# A helical minibinder on a PilZ domain

The target, a PilZ domain-containing protein from Hyphomicrobiales: MARVKPPQERRREERQRTRLRSGKIVNLDGRFVVECQFIDIAPHGAKIRVREALYMPERFWLFDDHYARALLARLAWRKGREFGVEFIIDPTVIPLDEERLAHLAGKYYSL

The starting binder, 70 residues long: SKKEKKKRKKKYIKIKKEAAEKAEKKAKNDPKAARTLKDLGEIAMELLKNDNLDLAKPILEKFEKEIKKL

Structure prediction before any mutation:
Amino acid sequence: MARVKPPQERRREERQRTRLRSGKIVNLDGRFVVECQFIDIAPHGAKIRVREALYMPERFWLFDDHYARALLARLAWRKGREFGVEFIIDPTVIPLDEERLAHLAGKYYSL
Amino acid sequence: SKKEKKKRKKKYIKIKKEAAEKAEKKAKNDPKAARTLKDLGEIAMELLKNDNLDLAKPILEKFEKEIKKL
Repeated sequence: MARVKPPQERRREERQRTRLRSGKIVNLDGRFVVECQFIDIAPHGAKIRVREALYMPERFWLFDDHYARALLARLAWRKGREFGVEFIIDPTVIPLDEERLAHLAGKYYSL
Repeated sequence: SKKEKKKRKKKYIKIKKEAAEKAEKKAKNDPKAARTLKDLGEIAMELLKNDNLDLAKPILEKFEKEIKKL
């Protein structure tokens, strides 16, 4: 029986993309810290989850893998492995070009 | 070279200092702008202190851009 892709399968793919929205915490000097996942994102901040309980810097680059760009952020609160972050600059106005941000992330890849 | 790097560092520190004076004046009655400019200035100084001049440059440029919005 040939089956047209059901709406449930398309929803799973869409759900997977949104639920797998990943990011990276990078020190201001460009050193990778840890991977994270976006639980929630808003114009002025985000809630993120880190897989491992690690040191979190006060200010950092939050690299958004979906858009391949970094958001300048500061730590607002933490609760276990979940962190609230505030964007220092309006996320609709990205301050650094993508080539510089890719170079910062590349320090992790050279390891 | 180390000599060129020190020269760039002194130049960027001077730029940051002059921009911070303008920012303080322009953001006097805008607490959200003052917060943003304070964060950018502190980030720029941290990068300069650690000799991360190539990273400090775009932060300083953004700092000046945000001041112009005021």

The site combined strand residues of the target (R59, W61, L72, R74 and E86) with loops bearing L28, D29, I88, I89 and the stretch from I94 to L96. Helical V93 and R100 lay nearby. The binder met this mixed surface mainly with helices 2 and 3. On helix 2, D39 and E42 formed salt bridges with target R59, while T36, L40, I43 and L47 lay against nonpolar side chains. Helix 3 contributed L55, I59 and K62.

All structures and binding effects described here were computed, and none was measured. Each round applied one or more swaps to the parent, the best design up to that point.

## The edges of the site

Round 1 tried R35W, and the model expected greatly diminished binding. Binder R35, on helix 2, had rested against target R74, putting like charges close together. Tryptophan removed that apparent repulsion, yet the variant could not be placed reliably on the target. A rigid aromatic ring may have been a poor substitute for a flexible polar chain at this charged edge.

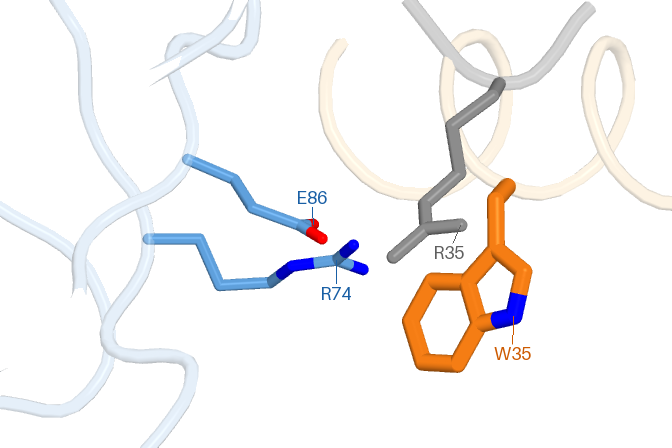
R35W beside target R74 and E86, with the old side chain in gray, the new one in orange and target residues in blue. The close-ups each come from a single predicted structure, whose polar contacts are dashed; the text goes by what most predictions agree on, which may be fewer bonds.

What N52A + D54L + I59K produced in round 2 was much weaker predicted binding. Binder N52, in the loop before helix 3, had touched target D29, and I59 had packed against target W61, while D54 had no regular partner. The variant's position on the target was uncertain. Pressing a lysine charge against the tryptophan was a plausible cost, but the three swaps were not separated.

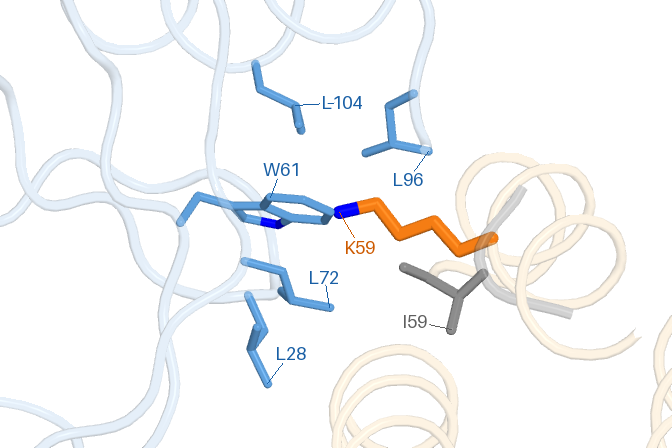
I59K laid onto the parent's pose, among target L28, W61, L72, L96 and L104.

In the R35L variant of round 3, predicted recognition of the target was poorer. Leucine, smaller than tryptophan, also eliminated the like-charge pairing with target R74 and also left the binding geometry in doubt. Arginine seemed to supply something that neither hydrophobic replacement could.

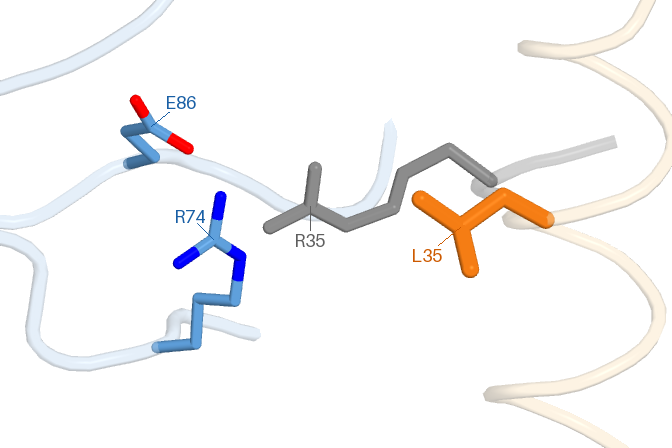
R35L laid onto the parent's pose, near target R74 and E86.

Given P58M in round 4, the model expected improved binding. Proline, within binder helix 3, had made no lasting contact, whereas methionine reached target W61, L96 and L104. Its long, flexible, nonpolar chain probably filled unused hydrophobic space, and removing a proline may also have steadied the helix. This variant became the parent.

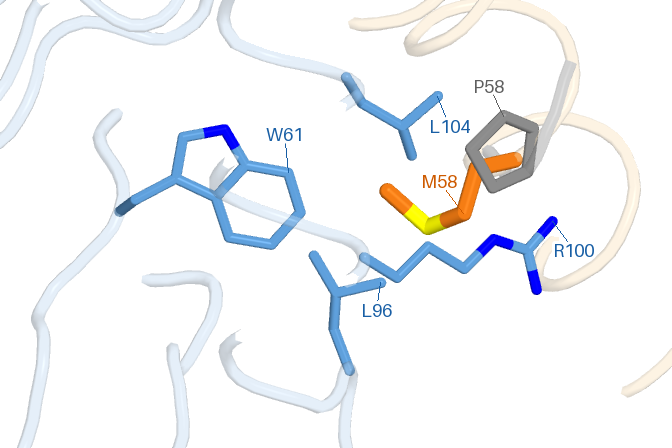
P58M with target W61, L96, R100 and L104.

## Helix 2 and its neighbours

Round 5 introduced L47R, which produced far weaker predicted binding. Binder L47 had lain against target L28, leucine on leucine. With arginine there, no dependable arrangement emerged. Arginine's charged tip needs water or polar partners, and this nonpolar contact presumably offered too little of either.

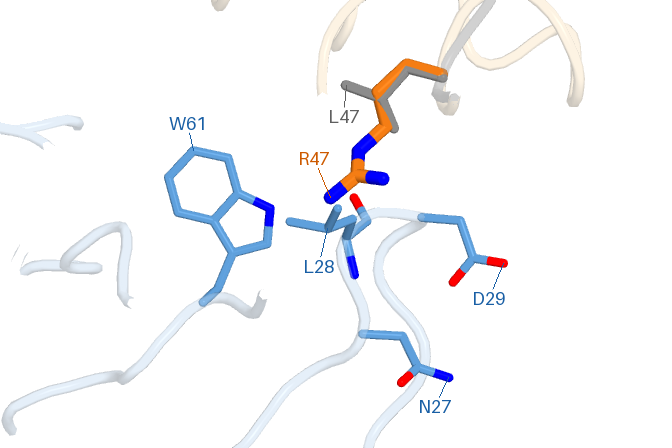
L47R laid onto the parent's pose, near target N27, L28, D29 and W61.

With L40V in round 6, modelled recognition was much poorer. Binder L40 had packed against target I88 and I89, and the valine variant lacked a convincing fit. Valine is still hydrophobic, but it is shorter and less favorable in a helix, so lost reach or a less stable helix could have been responsible.

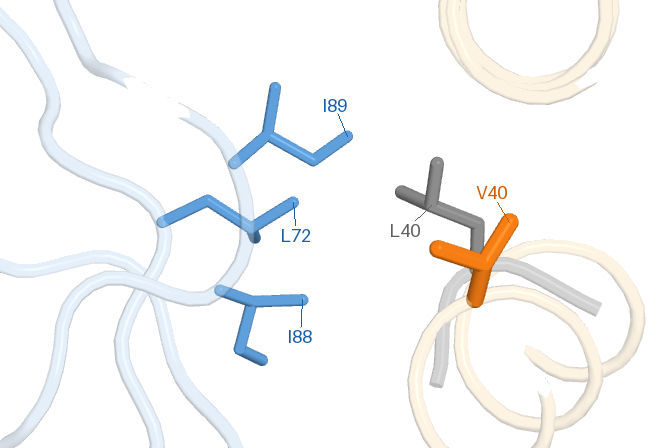
L40V beside target L72, I88 and I89.

For R35N in round 7, the model expected diminished binding. In the current parent, binder R35 formed a salt bridge with target E86 as well as lying against R74. Asparagine kept no stable contact with the target. This suggested a common explanation for all three replacements at position 35: none had the length and positive charge to pair with E86, a benefit that apparently outweighed the nearness of R74.

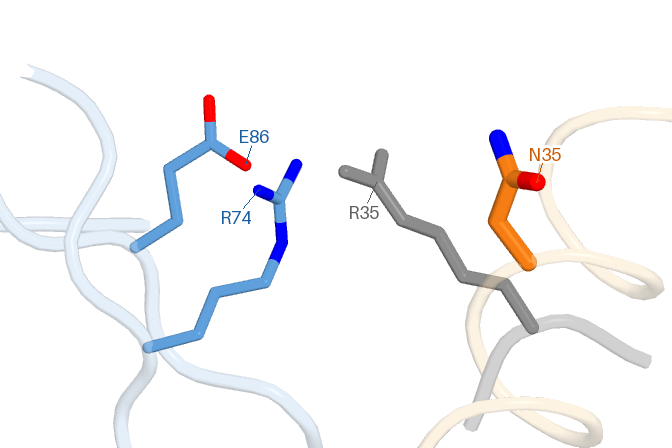
R35N near target R74 and E86.

Round 8 combined T36L + I43F + D54S, and the result was much weaker predicted binding. Binder T36 had packed on target I88 and hydrogen-bonded to its backbone, I43 had nestled among L28, R59 and L72, and D54 now touched L104. The model could not place the variant with confidence. Leucine lacks threonine's hydroxyl, and phenylalanine may have crowded the isoleucine's space, but no single swap could be blamed.

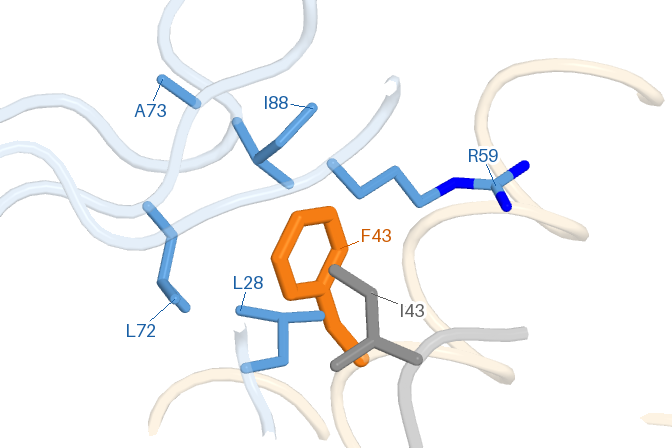
I43F among target L28, R59, L72, A73 and I88.

In the L47F + L55R + K69M variant of round 9, predicted recognition was far poorer. Binder L47 had covered target L28, L55 had contacted D29 and L104, and K69 had only grazed V93. Again the bound arrangement was uncertain. Exchanging the leucines for a ring and a charge may have disturbed packing on both helices, although their separate effects were unknown.

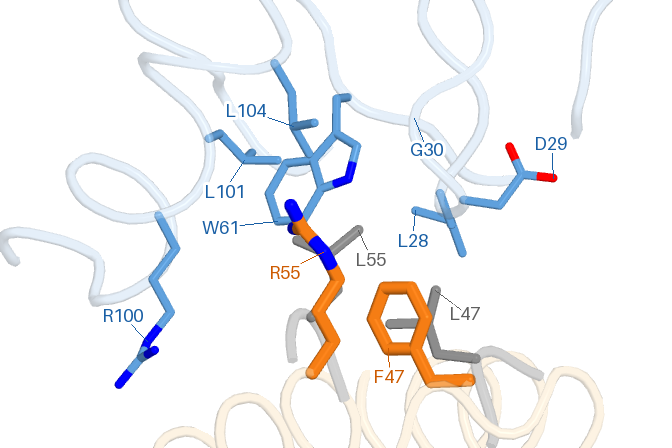
L55R and L47F with target L28, D29, G30, W61, R100, L101 and L104.

Given E46D in round 10, binding was expected to diminish. Binder E46, on helix 2, had brushed target L28, and aspartate, with the same charge but one carbon fewer, lost that touch. So faint a contact hardly explained the result, and aspartate's lower preference for helices may have contributed.

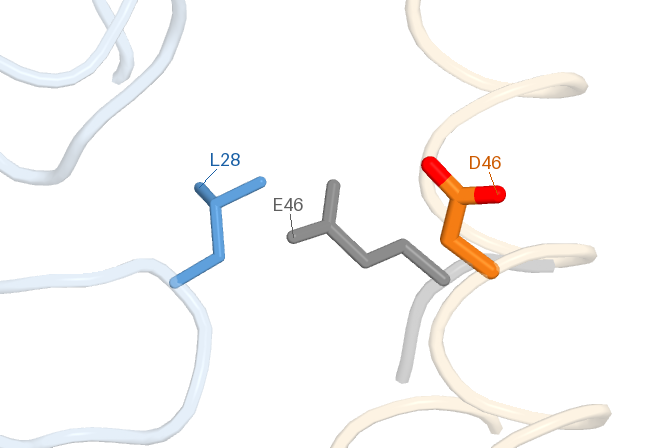
E46D near target L28.

## Helix 3 and the central hydrophobic surface

What I43L + L55M + M58F produced in round 11 was far weaker modelled binding. Binder L43 retained the isoleucine's partners, target L28, R59 and L72. M55 kept L104 and exchanged D29 for W61. F58, however, merely skimmed W61, where methionine had engaged W61, L96 and L104. That was the clearest loss, hinting that a stiff ring could not follow methionine's path, though the swap was never tested alone.

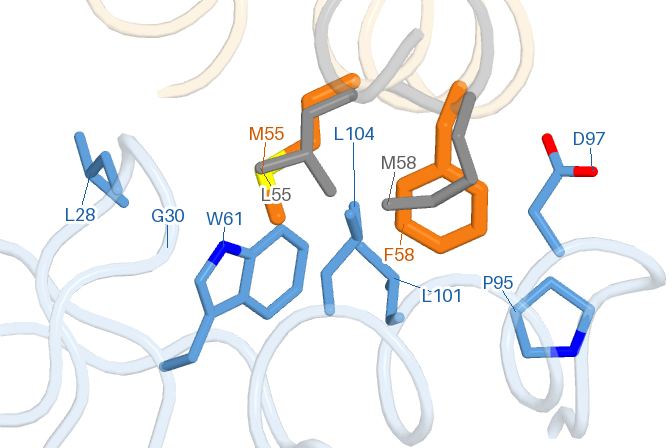
L55M and M58F with target L28, G30, W61, P95, D97, L101 and L104.

Predicted recognition was also much poorer for L40W + N52T + M58Q in round 12. Binder L40 had sat against target I88 and I89, N52 had lightly touched D29, and M58 had occupied the patch around W61. No reliable complex was obtained. Excess bulk at position 40 and a polar amide at 58 were both plausible causes.

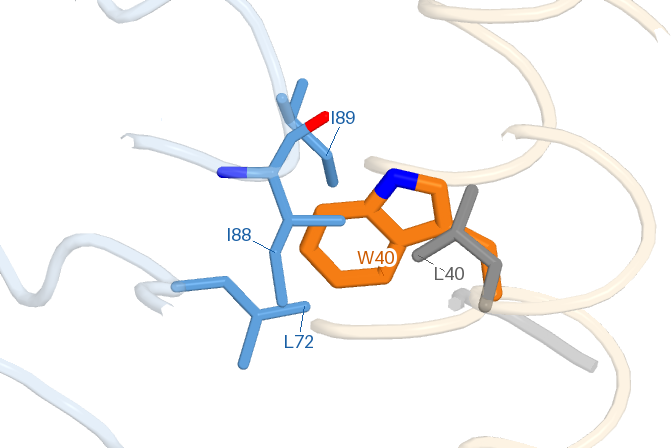
L40W laid onto the parent's pose, beside target L72, I88 and I89.

Given E66R in round 13, the model expected essentially unaltered binding, and the parent was retained. Binder E66, late in helix 3, had made glancing contact with target I89 and V93. Arginine lost it, while elsewhere binder N50 gained a hydrogen bond to target D29. Tolerance of a charge reversal suggested that position 66 contributed little.

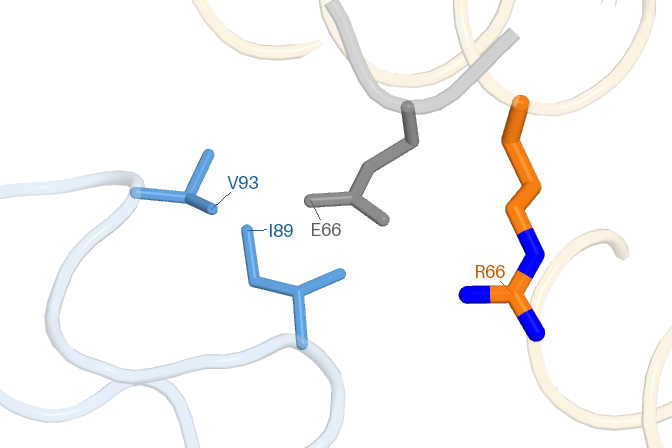
E66R near target I89 and V93.

Round 14 tested I43K, which gave much weaker predicted binding. Binder I43 had fitted among target L28, R59 and L72, and the lysine variant found no well-defined position. The swap probably forced a charge between leucines and beside an already positive arginine.

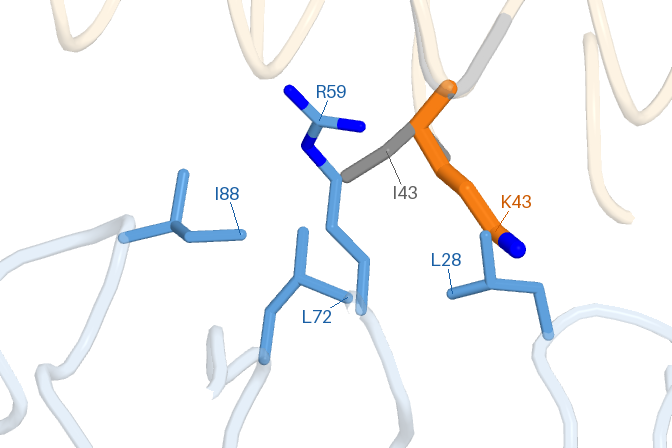
I43K laid onto the parent's pose, among target L28, R59, L72 and I88.

In round 15, the M58K variant showed poorer recognition in the model. Lysine gave up methionine's packing on target W61, L96 and L104, and a new contact between binder K62 and target L96 did not make up for it. Both side chains are long and flexible, so the charged end was the likely problem on this nonpolar patch.

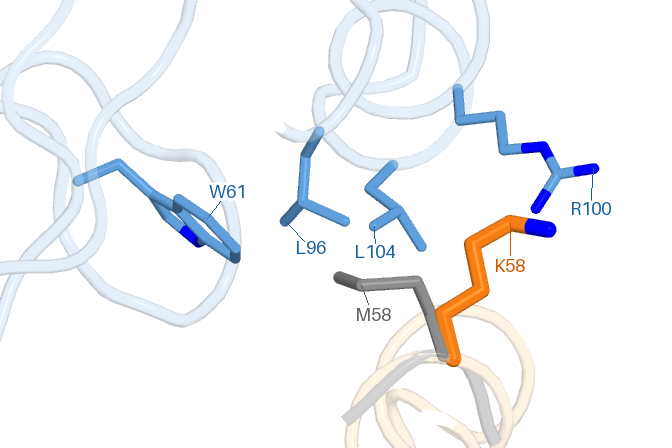
M58K with target W61, L96, R100 and L104.

Given N52E + D54H + M58K in round 16, the model again expected diminished binding. Binder E52 lost the asparagine's faint contact with target D29, H54 lay against R100 instead of L104, and K58 again had no consistent partner. The binder shifted, bringing its E46 onto target L28 and N50 onto D29 but pulling I59 away from W61. M58K alone had already been unfavorable, and its companions did not rescue it.

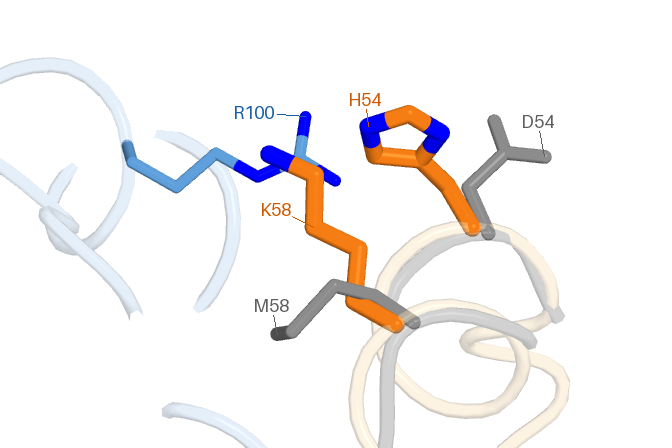
M58K and D54H near target R100, with the old binder laid onto the new pose.

What K62I produced in round 17 was tighter predicted binding. Lysine, on binder helix 3, had packed against target I89. Isoleucine kept that contact and added I94 and P95, while binder N50 gained packing and a hydrogen bond with target D29. A branched hydrocarbon probably suited these nonpolar loop residues better than a charged chain did. The variant became the parent, carrying P58M with it.

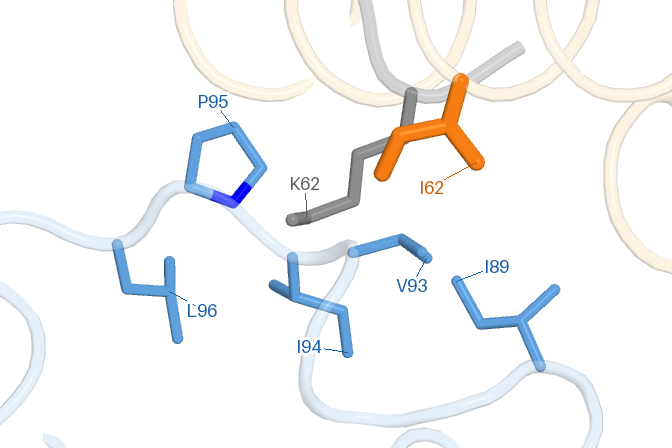
K62I with target I89, V93, I94, P95 and L96.

## The face around L28 and R59

In the A20V + E42A + I43V variant of round 18, predicted recognition was better. Position 20, on binder helix 1, stayed clear of the target before and after. A42 still touched target R59 but could not form glutamate's salt bridge, and V43 preserved the packing on L28, R59 and L72. The contacts did not explain the gain. Smaller side chains may have let helix 2 settle more comfortably, but no swap could be credited individually. All three passed into the new parent.

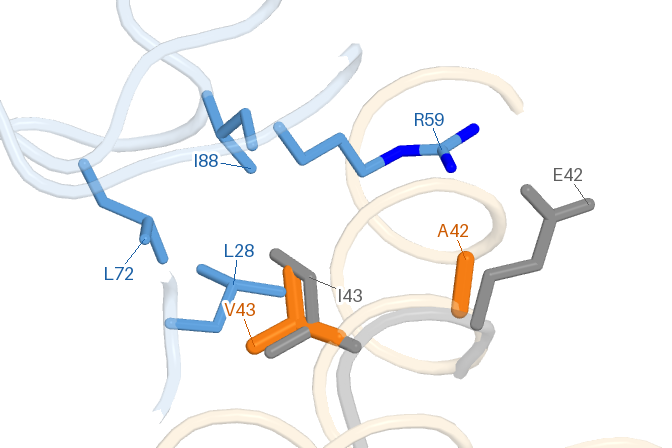
I43V and E42A with target L28, R59, L72 and I88.

Given E46M in round 19, the model expected diminished binding. Binder E46 now packed against target L28, and methionine did the same, so the contacts left the decline unexplained. Since aspartate had also fared worse, glutamate's combination of length and charge may have mattered here.

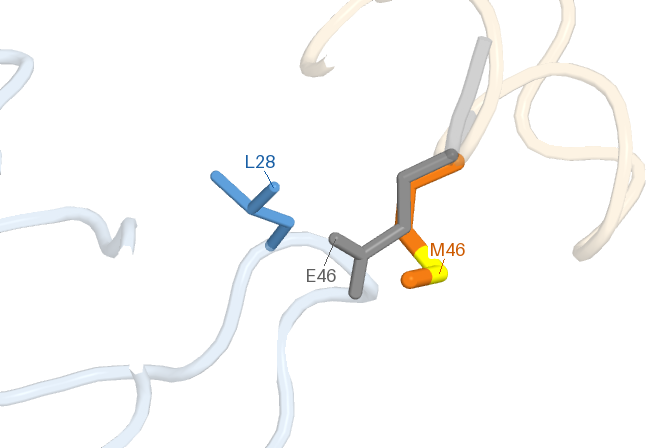
E46M beside target L28.

## What the target wants from a binder

The best design came from round 18 and carried A20V + E42A + I43V + P58M + K62I. It had a confidently modelled interface and far better predicted binding than the start.

Its sequence: SKKEKKKRKKKYIKIKKEAVEKAEKKAKNDPKAARTLKDLGAVAMELLKNDNLDLAKMILEIFEKEIKKL

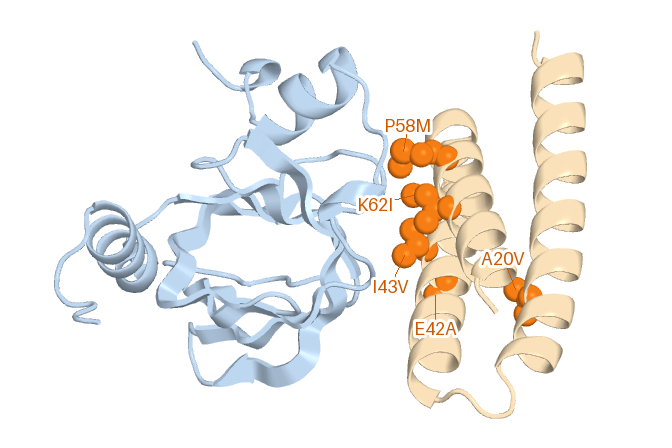
The whole final complex, with the target in pale blue, the binder in pale orange and side chains that differ from the start as orange spheres.

The predictions favored nonpolar side chains on binder helix 3 facing the target's hydrophobic residues. Methionine at 58 lay against W61, I94, P95 and L96 in the final complex, and isoleucine at 62 against I94. Each of these swaps had helped on its own. Keeping L55 and I59 was also consistent with the predictions, although both were changed only in combinations.

On helix 2, the predictions favored aliphatic residues of modest size: leucine at 40 against target I88, valine or isoleucine at 43 among L28, R59 and L72, and leucine at 47 against L28. Charged residues bordered this surface. Binder R35 paired with target E86, and D39, never varied, paired with R59 and R74. Glutamate was preferred at 46, whereas the salt bridge from position 42 proved dispensable alongside its companion swaps.

The predictions argued against positive charges at 43, 47 and 58, against shortening L40, and against removing R35 merely because another arginine lay close. Every variant that introduced an aromatic ring at 35, 40, 43, 47 or 58 also fared much worse, though mostly with other swaps present. Added hydrophobicity was favored where it reached more of the target's nonpolar surface with a side chain that fitted.